How does a binder grip a helical surface where nonpolar side chains lie among amides and acids? It must cover the greasy patches without stranding polar groups away from water. Here that surface belongs to a globin domain-containing protein from Pseudomonadales.

Target sequence: MNHSELINLSLEQAVAALGDPTDPVFELMYTRHPELKEFLREDNSWQNYMIQEILQNLMAMSEDPSVALAIIRDMTQHHQMIGITAETFKGLYQALLDTIVPVLSGPLRDEMVTLWQDTINRINHSVDSAF

Starting minibinder, 94 residues: MRETYRELREFAEGLDDPDLRNFLLSSLWEAEHGFGEPDPEAFLEVMRRIRDDPENFEALAIELFRIIRGNPSPPAIEMYRKRVRLFRIIRRRR

Backbone model:
């Protein structure tokens, strides 16, 4: 099974178990980083936007890493200008992985987990090199 | 928040489908905090079309992204299609 198929299978399993993962991921983020609660507002749609973006990035990396990394670096620079740091996104990728891993199953589980870990490491390394 | 974005937010919050509501609220947050000032009338019209013609969601979502980003590159559009695919995965679980 190729990387795109592995990412899609893992997303189907995660969504089947969790639905939209935004709330459990941010619950874990706030447990680990209580200071981020200062960004809570009446409108927290930014949380769902961030989850959509990091999932988009993982899916894009599974298909065309060179192009995906260039766009991810550009978007990270933009987010930093509006106050969303690269370190926040690093924490978010890790919280997402830690939320999803317990619900993955089947004969391809270890391959899916390894791919998620490797993809996140590649994104974080590329972003760190740019800053 | 700008007065025009308040009207757009109220439209999205009024939708019955919670997954579509979340998708559009996320798009609106991106528009408000993103790369420029998208035309709010164009944004609203595409949201109405998404509500009324859900079978055409992918094309309409891409049109919405063009309004948000202002002439996005073809690779940026292909990355945005991943958000459309994610939306479909989330919706299908229901």
């Amino acid at each position: 099974m190729n990387h795109s198929e592995l990412i899609n299978l893992s997303l189907e399993q995660a969504v089947a178990a969790l639905g939209d993962p935004t709330d459990p991921v941010f619950e874990l983020m706030y447990t680990r980083h209580p200071e981020l609660k200062e960004f809570l507002r009446e409108d927290n749609s930014w949380q769902n936007y961030m989850i959509q973006e990091i999932l988009q990035n993982l899916m894009a990396m599974s298909e065309d890493p060179s192009v995906a990394l260039a766009i991810i670096r550009d978007m990270t620079q933009h987010h930093q200008m509006i106050g969303i740091t690269a370190e926040t996104f690093k924490g978010l990728y890790q919280a997402l992985l830690d939320t999803i891993v317990p619900v993955l199953s089947g004969p391809l589980r270890d391959e899916m987990v390894t791919l998620w870990q490797d993809t996140i490491n590649r994104i974080n390394h590329s972003v760190d090199s740019a800053f | 928040m700008r007065e025009t974005y308040r009207e757009l937010r109220e439209f999205a919050e009024g939708l019955d489908d919670p997954d579509l509501r979340n998708f559009l609220l996320s798009s609106l947050w991106e528009a408000e905090h993103g790369f420029g000032e998208p035309d709010p009338e164009a944004f609203l019209e595409v949201m109405r079309r998404i509500r009324d013609d859900p079978e055409n969601f992918e094309a309409l979502a891409i049109e919405l992204f063009r309004i948000i980003r202002g002439n996005p590159s073809p690779p940026a559009i292909e990355m945005y299609r991943k958000r459309v695919r994610l939306f479909r995965i989330i919706r299908r679980r229901r």

All structures and outcomes here come from computational prediction and assessment of the interface, not from measurement. Each variant makes substitutions in the current lead, the best binder so far, and replaces it only if predicted to be better.

Problem: What does K82→H do in the binder's fifth helix?

Solution: It is expected to enhance affinity, and this variant becomes the current lead. Lysine lies against target Q56 and M59 and forms a salt bridge with E63. Histidine gives up the bridge but touches all three plus A60, while binder R83 gains a salt bridge to target E53. The compact ring may fit this surface better.

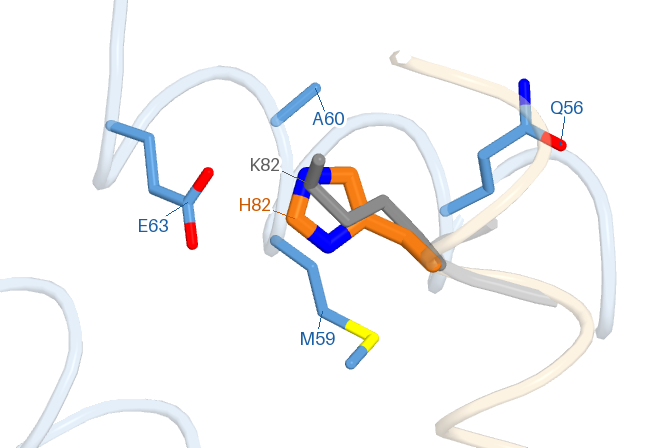
K82→H, with the old side chain gray, the new one orange, and target Q56, M59, A60 and E63 blue. In every panel, a dashed line is a polar contact in that particular model; a bond that most other predictions lack is treated as absent in the text.

Problem: What follows from E30→N/R69→Y, in helices 2 and 4?

Solution: The predicted effect is strongly negative. In the current lead, these positions meet target Y49 and M75, respectively. The variant cannot be placed reliably on the target, so contacts cannot tell us which substitution is responsible.

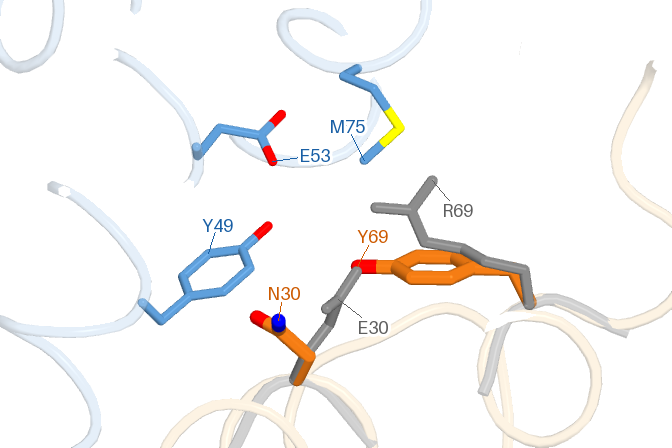
E30→N/R69→Y laid onto the earlier pose, near target Y49, E53 and M75.

Problem: How does helix 2 take L25→Q/E30→S?

Solution: The pair is expected to reduce affinity. Position 25 still grazes target S45, and position 30 still meets target Y49, but binder S26, W29 and R69 each lose contact somewhere. The helix may sit less snugly, though neither substitution can be singled out.

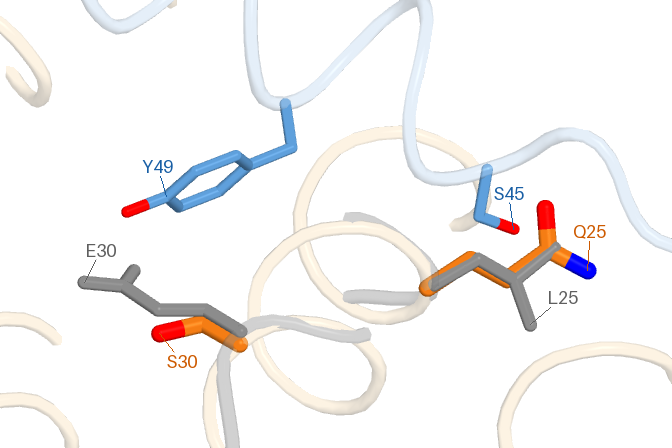
L25→Q/E30→S beside target S45 and Y49.

Problem: What about S26→A/G34→I, in the same helix?

Solution: The predicted effect is positive, and both substitutions enter the current lead. Alanine loses serine's hydrogen bond to target Q52 but stays against N48 and Y49. Where glycine hardly reaches target H78, isoleucine nestles against Y49, H78 and I82. That added nonpolar burial plausibly helps, although the two contributions are not separated.

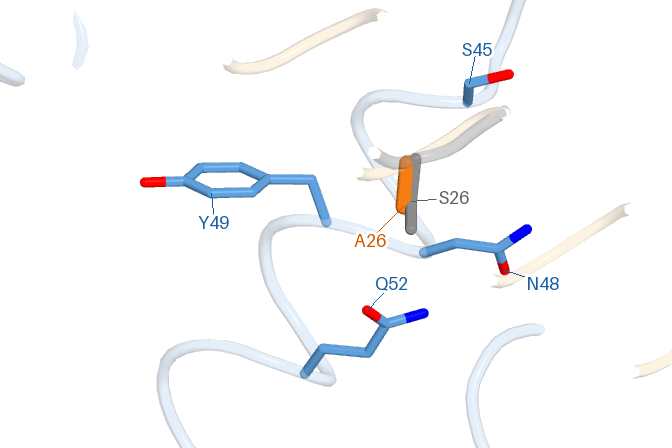
S26→A among target S45, N48, Y49 and Q52.

Problem: What happens with A26→Y?

Solution: Predicted affinity falls sharply. Tyrosine keeps target Y49 and trades N48 for Q52 and E53, while binder N22, I34 and F35 lose target N48, I82 and H78, respectively. The large ring probably pushes helix 2 out of position.

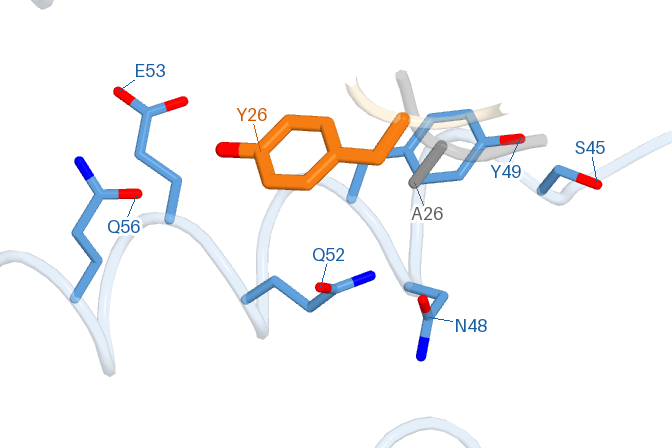
A26→Y with target N48, Y49, Q52 and E53.

Problem: How does M79→L/H82→L fare in helix 5?

Solution: Expected affinity is about the same. Binder L79 keeps target A60, A68 and I71, loses N57 and I72, and adds V67 and a backbone hydrogen bond to Q56. Binder L82 retains target M59, A60 and E63. The leucines seem to supply comparable packing.

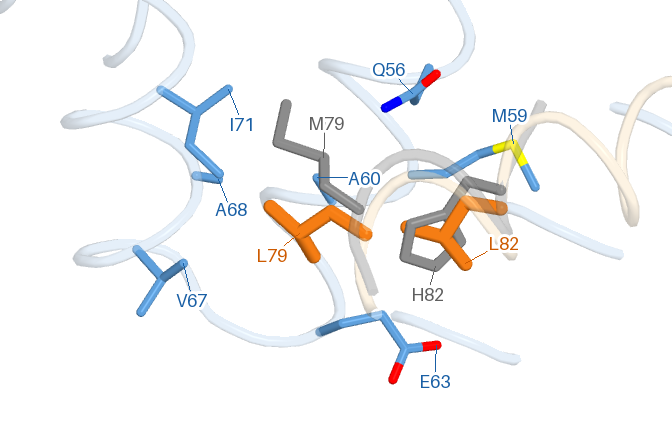
M79→L/H82→L with target Q56, M59, A60, E63 and I71.

Problem: What does A26→L bring to helix 2?

Solution: It is expected to reduce affinity greatly. Leucine touches target N48 but loses Y49, and binder N22 and F35 again lose partners. Since both aliphatic and aromatic replacements fare badly, size is the likely difficulty.

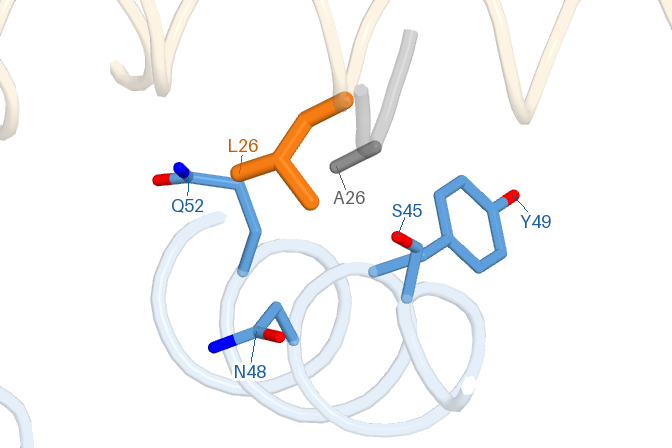
A26→L near target S45, N48, Y49 and Q52.

Problem: Does R9→V, in helix 1, change anything?

Solution: The predicted effect is neutral. Arginine's salt bridge to target D43 disappears, and valine finds no lasting partner. Such a bridge may be worth little when water competes for both charges.

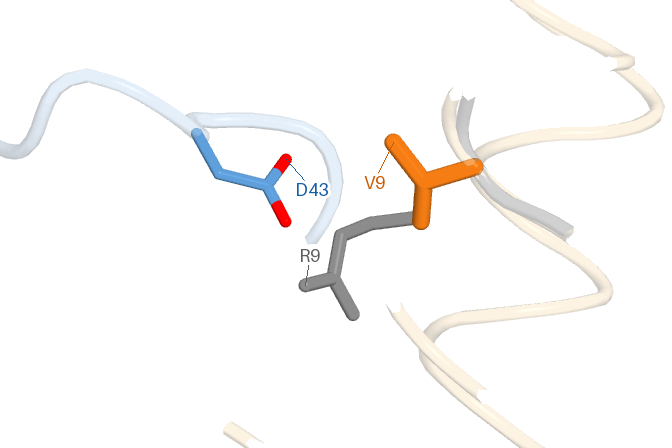
R9→V opposite target D43.

Problem: And R83→L, in helix 5?

Solution: A large loss of affinity is predicted. Arginine rests on target Q52, pairs with E53 and hydrogen-bonds to Q56. With leucine, no dependable binding arrangement emerges, perhaps because a hydrocarbon can replace neither polar interaction.

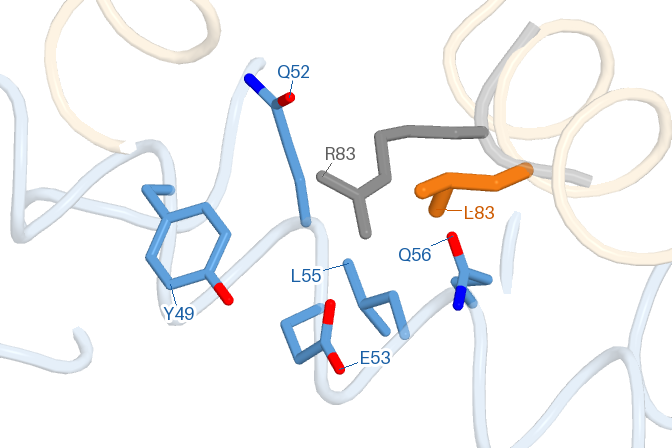
R83→L laid onto the earlier pose, near target Q52, E53 and Q56.

Problem: What comes of placing an acid in that helix with H82→D?

Solution: Modelled affinity holds steady. Aspartate keeps target M59 and hydrogen-bonds to the backbone of A60, but loses Q56 and sits near the like charge of E63. The new bond may offset those costs.

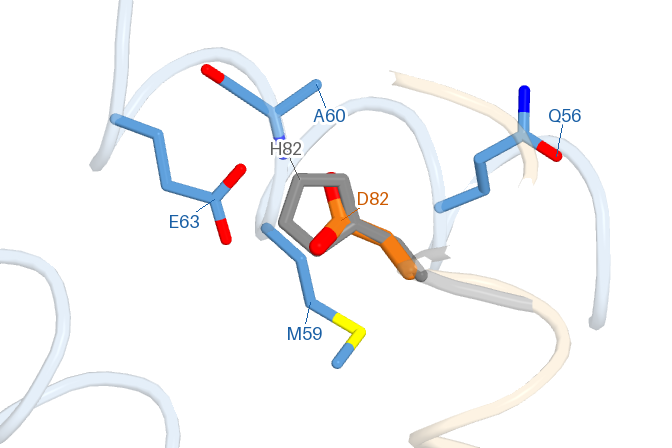
H82→D beside target Q56, M59, A60 and E63.

Problem: What does E30→N do on its own?

Solution: It is expected to leave affinity much the same. Asparagine lies against target Y49 as glutamate does, so the charge seems dispensable. This points to R69→Y, or the combination, as the earlier trouble, although the current lead has since changed.

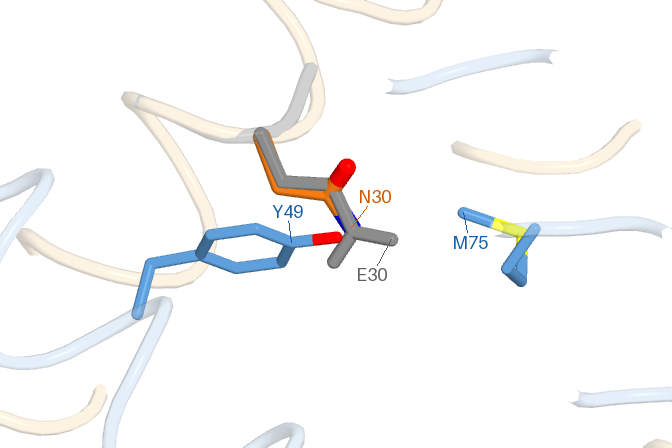
E30→N with target Y49 and M75.

Problem: Suppose R9→E reverses a charge in helix 1?

Solution: Little change is predicted. The bridge to target D43 is lost and glutamate makes no stable contact, again suggesting that this pairing contributes little.

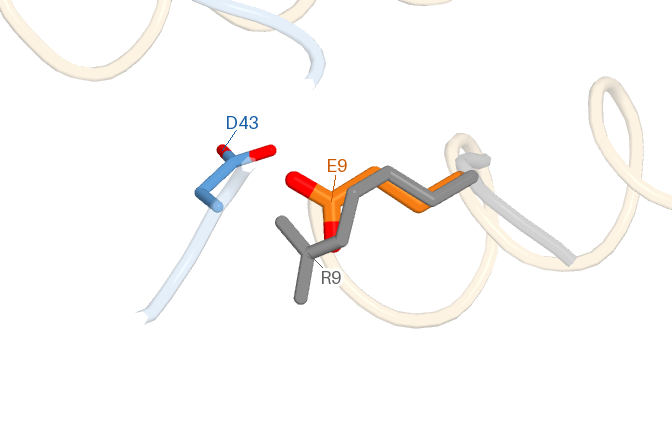
R9→E near target D43.

Problem: How does helix 5 respond to M79→F?

Solution: Computed affinity hardly moves. Phenylalanine touches the same target residues as methionine: Q56, N57, A60, A68, I71 and I72. This largely nonpolar patch apparently has room for a ring without rewarding it.

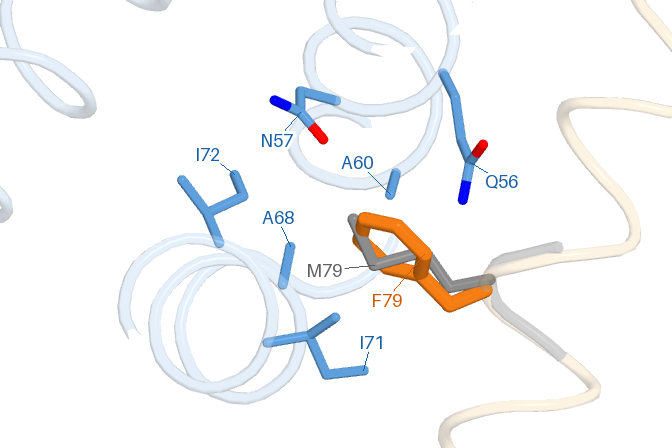
M79→F among target Q56, N57, A60, A68, I71 and I72.

Problem: What is the effect of R69→V in helix 4?

Solution: The prediction is essentially unchanged. Valine loses arginine's contact with target M75, and binder N22 parts from target N48. Neither contact appears essential.

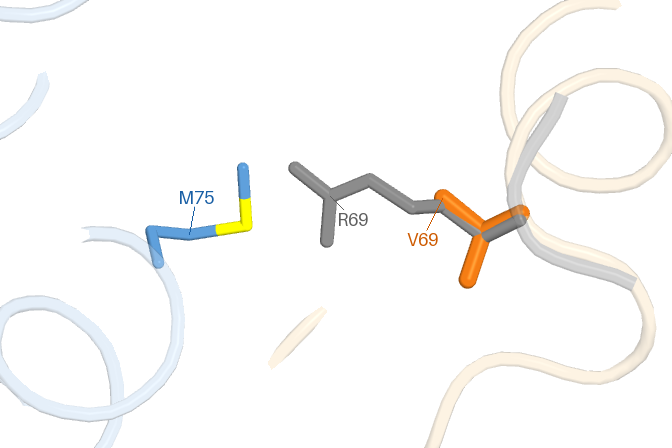
R69→V near target M75.

Problem: Where does N22→K/R83→Y, in helices 2 and 5, take us?

Solution: Expected affinity drops steeply. Lysine exchanges contact with target N48 for a salt bridge to D20. Tyrosine lies against target Q52, L55 and Q56 but lacks arginine's bonds to E53 and Q56. Their loss is a likely cause, though N22→K may contribute.

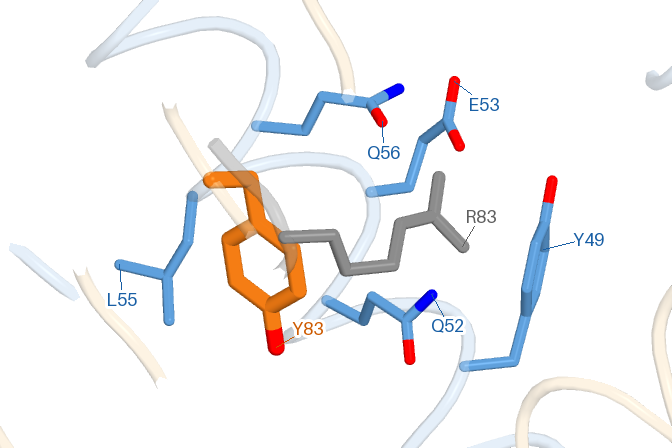
R83→Y with target Q52, E53, L55 and Q56.

Problem: What does a hydroxyl-bearing ring do in M79→Y?

Solution: No clear change in affinity is expected. Tyrosine hydrogen-bonds to target E53 and N57 and makes a backbone hydrogen bond to Q56, but gives up methionine's contacts with A68 and I72. The polar gains may simply balance the lost packing.

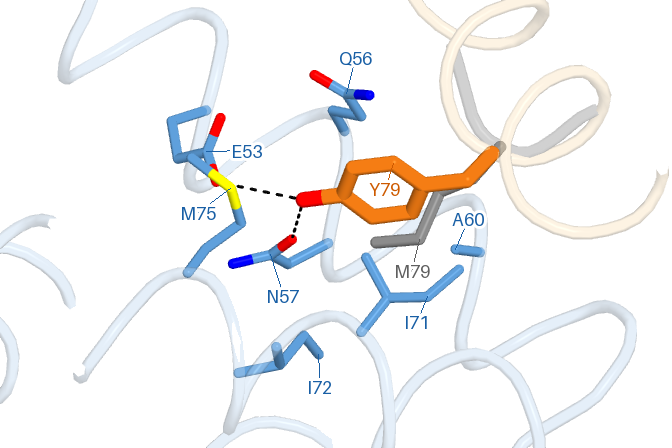
M79→Y among target E53, Q56, N57, A60 and I71.

Problem: How does the charge reversal R83→E play out?

Solution: The predicted effect is large and negative. Glutamate still touches target Q52 but loses the bridge to E53 and the hydrogen bond to Q56. An acid probably suits this spot poorly, since it would repel arginine's former partner.

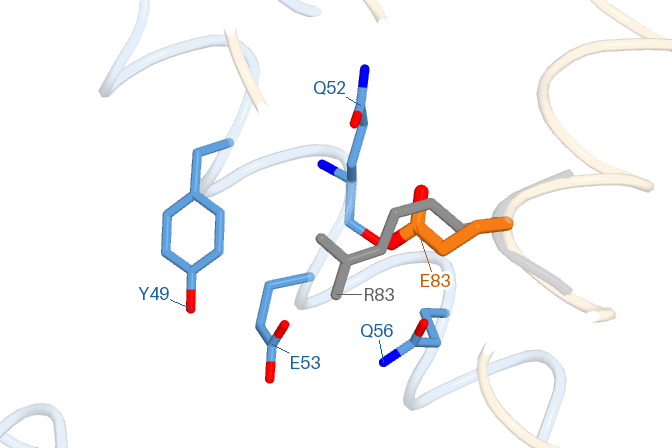
R83→E with target Y49, Q52, E53 and Q56.

Problem: What results from A26→L/R69→F, in helices 2 and 4?

Solution: This variant is expected to reduce affinity severely. Leucine keeps target N48 and Y49, and phenylalanine keeps target M75, so their contacts do not explain the drop. Because A26→L also fares badly alone, it is the likelier cause.

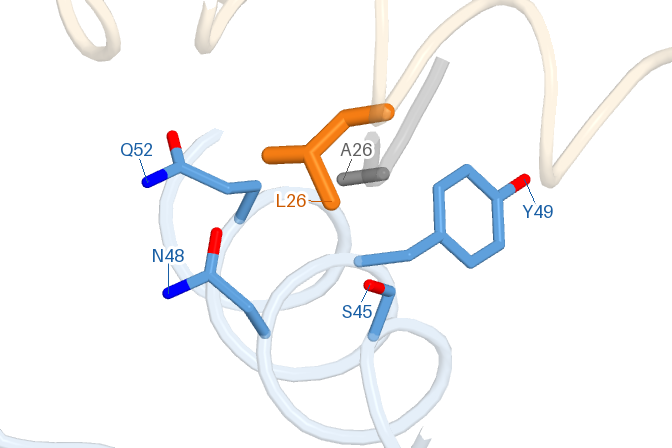
A26→L beside target S45, N48, Y49 and Q52.

The best design overall carries S26→A/G34→I/K82→H. Its interface is confidently modelled, and it is predicted to bind far better than the starting design.

Final sequence: MRETYRELREFAEGLDDPDLRNFLLASLWEAEHIFGEPDPEAFLEVMRRIRDDPENFEALAIELFRIIRGNPSPPAIEMYRHRVRLFRIIRRRR

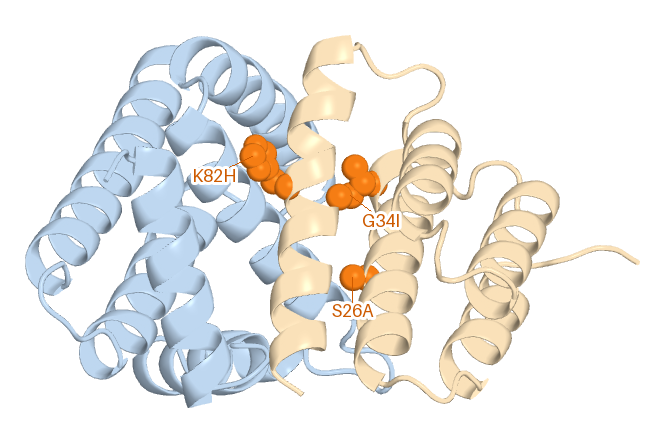
The final complex, with the target pale blue, the binder pale orange and side chains that differ from the start as orange spheres.

So what does this target want from a binder? The predictions favor an interface carried by binder helices 2 and 5. On helix 2, they favor a small residue at position 26, facing target N48 and Y49. Alanine does well there together with isoleucine at 34, which covers target Y49, H78 and I82. On helix 5, they favor arginine at 83, able to engage both target E53 and Q56. Binder W29, F35, R85, L86, I89 and I90 also line the interface, but no variant tests them.

Other binder positions allow more freedom. At 79, methionine, phenylalanine and tyrosine serve similarly against target A60 and I71. At 82, histidine outperforms lysine, yet aspartate does about as well as histidine, as does leucine alongside M79→L, so shedding the long cation may matter more than gaining a ring. Position 9 tolerates valine or glutamate, 30 tolerates asparagine, and 69 tolerates valine.

The predictions argue most firmly against bulk at binder position 26 and against replacing R83. They also disfavor L25→Q/E30→S and cast doubt on aromatic residues at 69, although those appear only alongside other substitutions.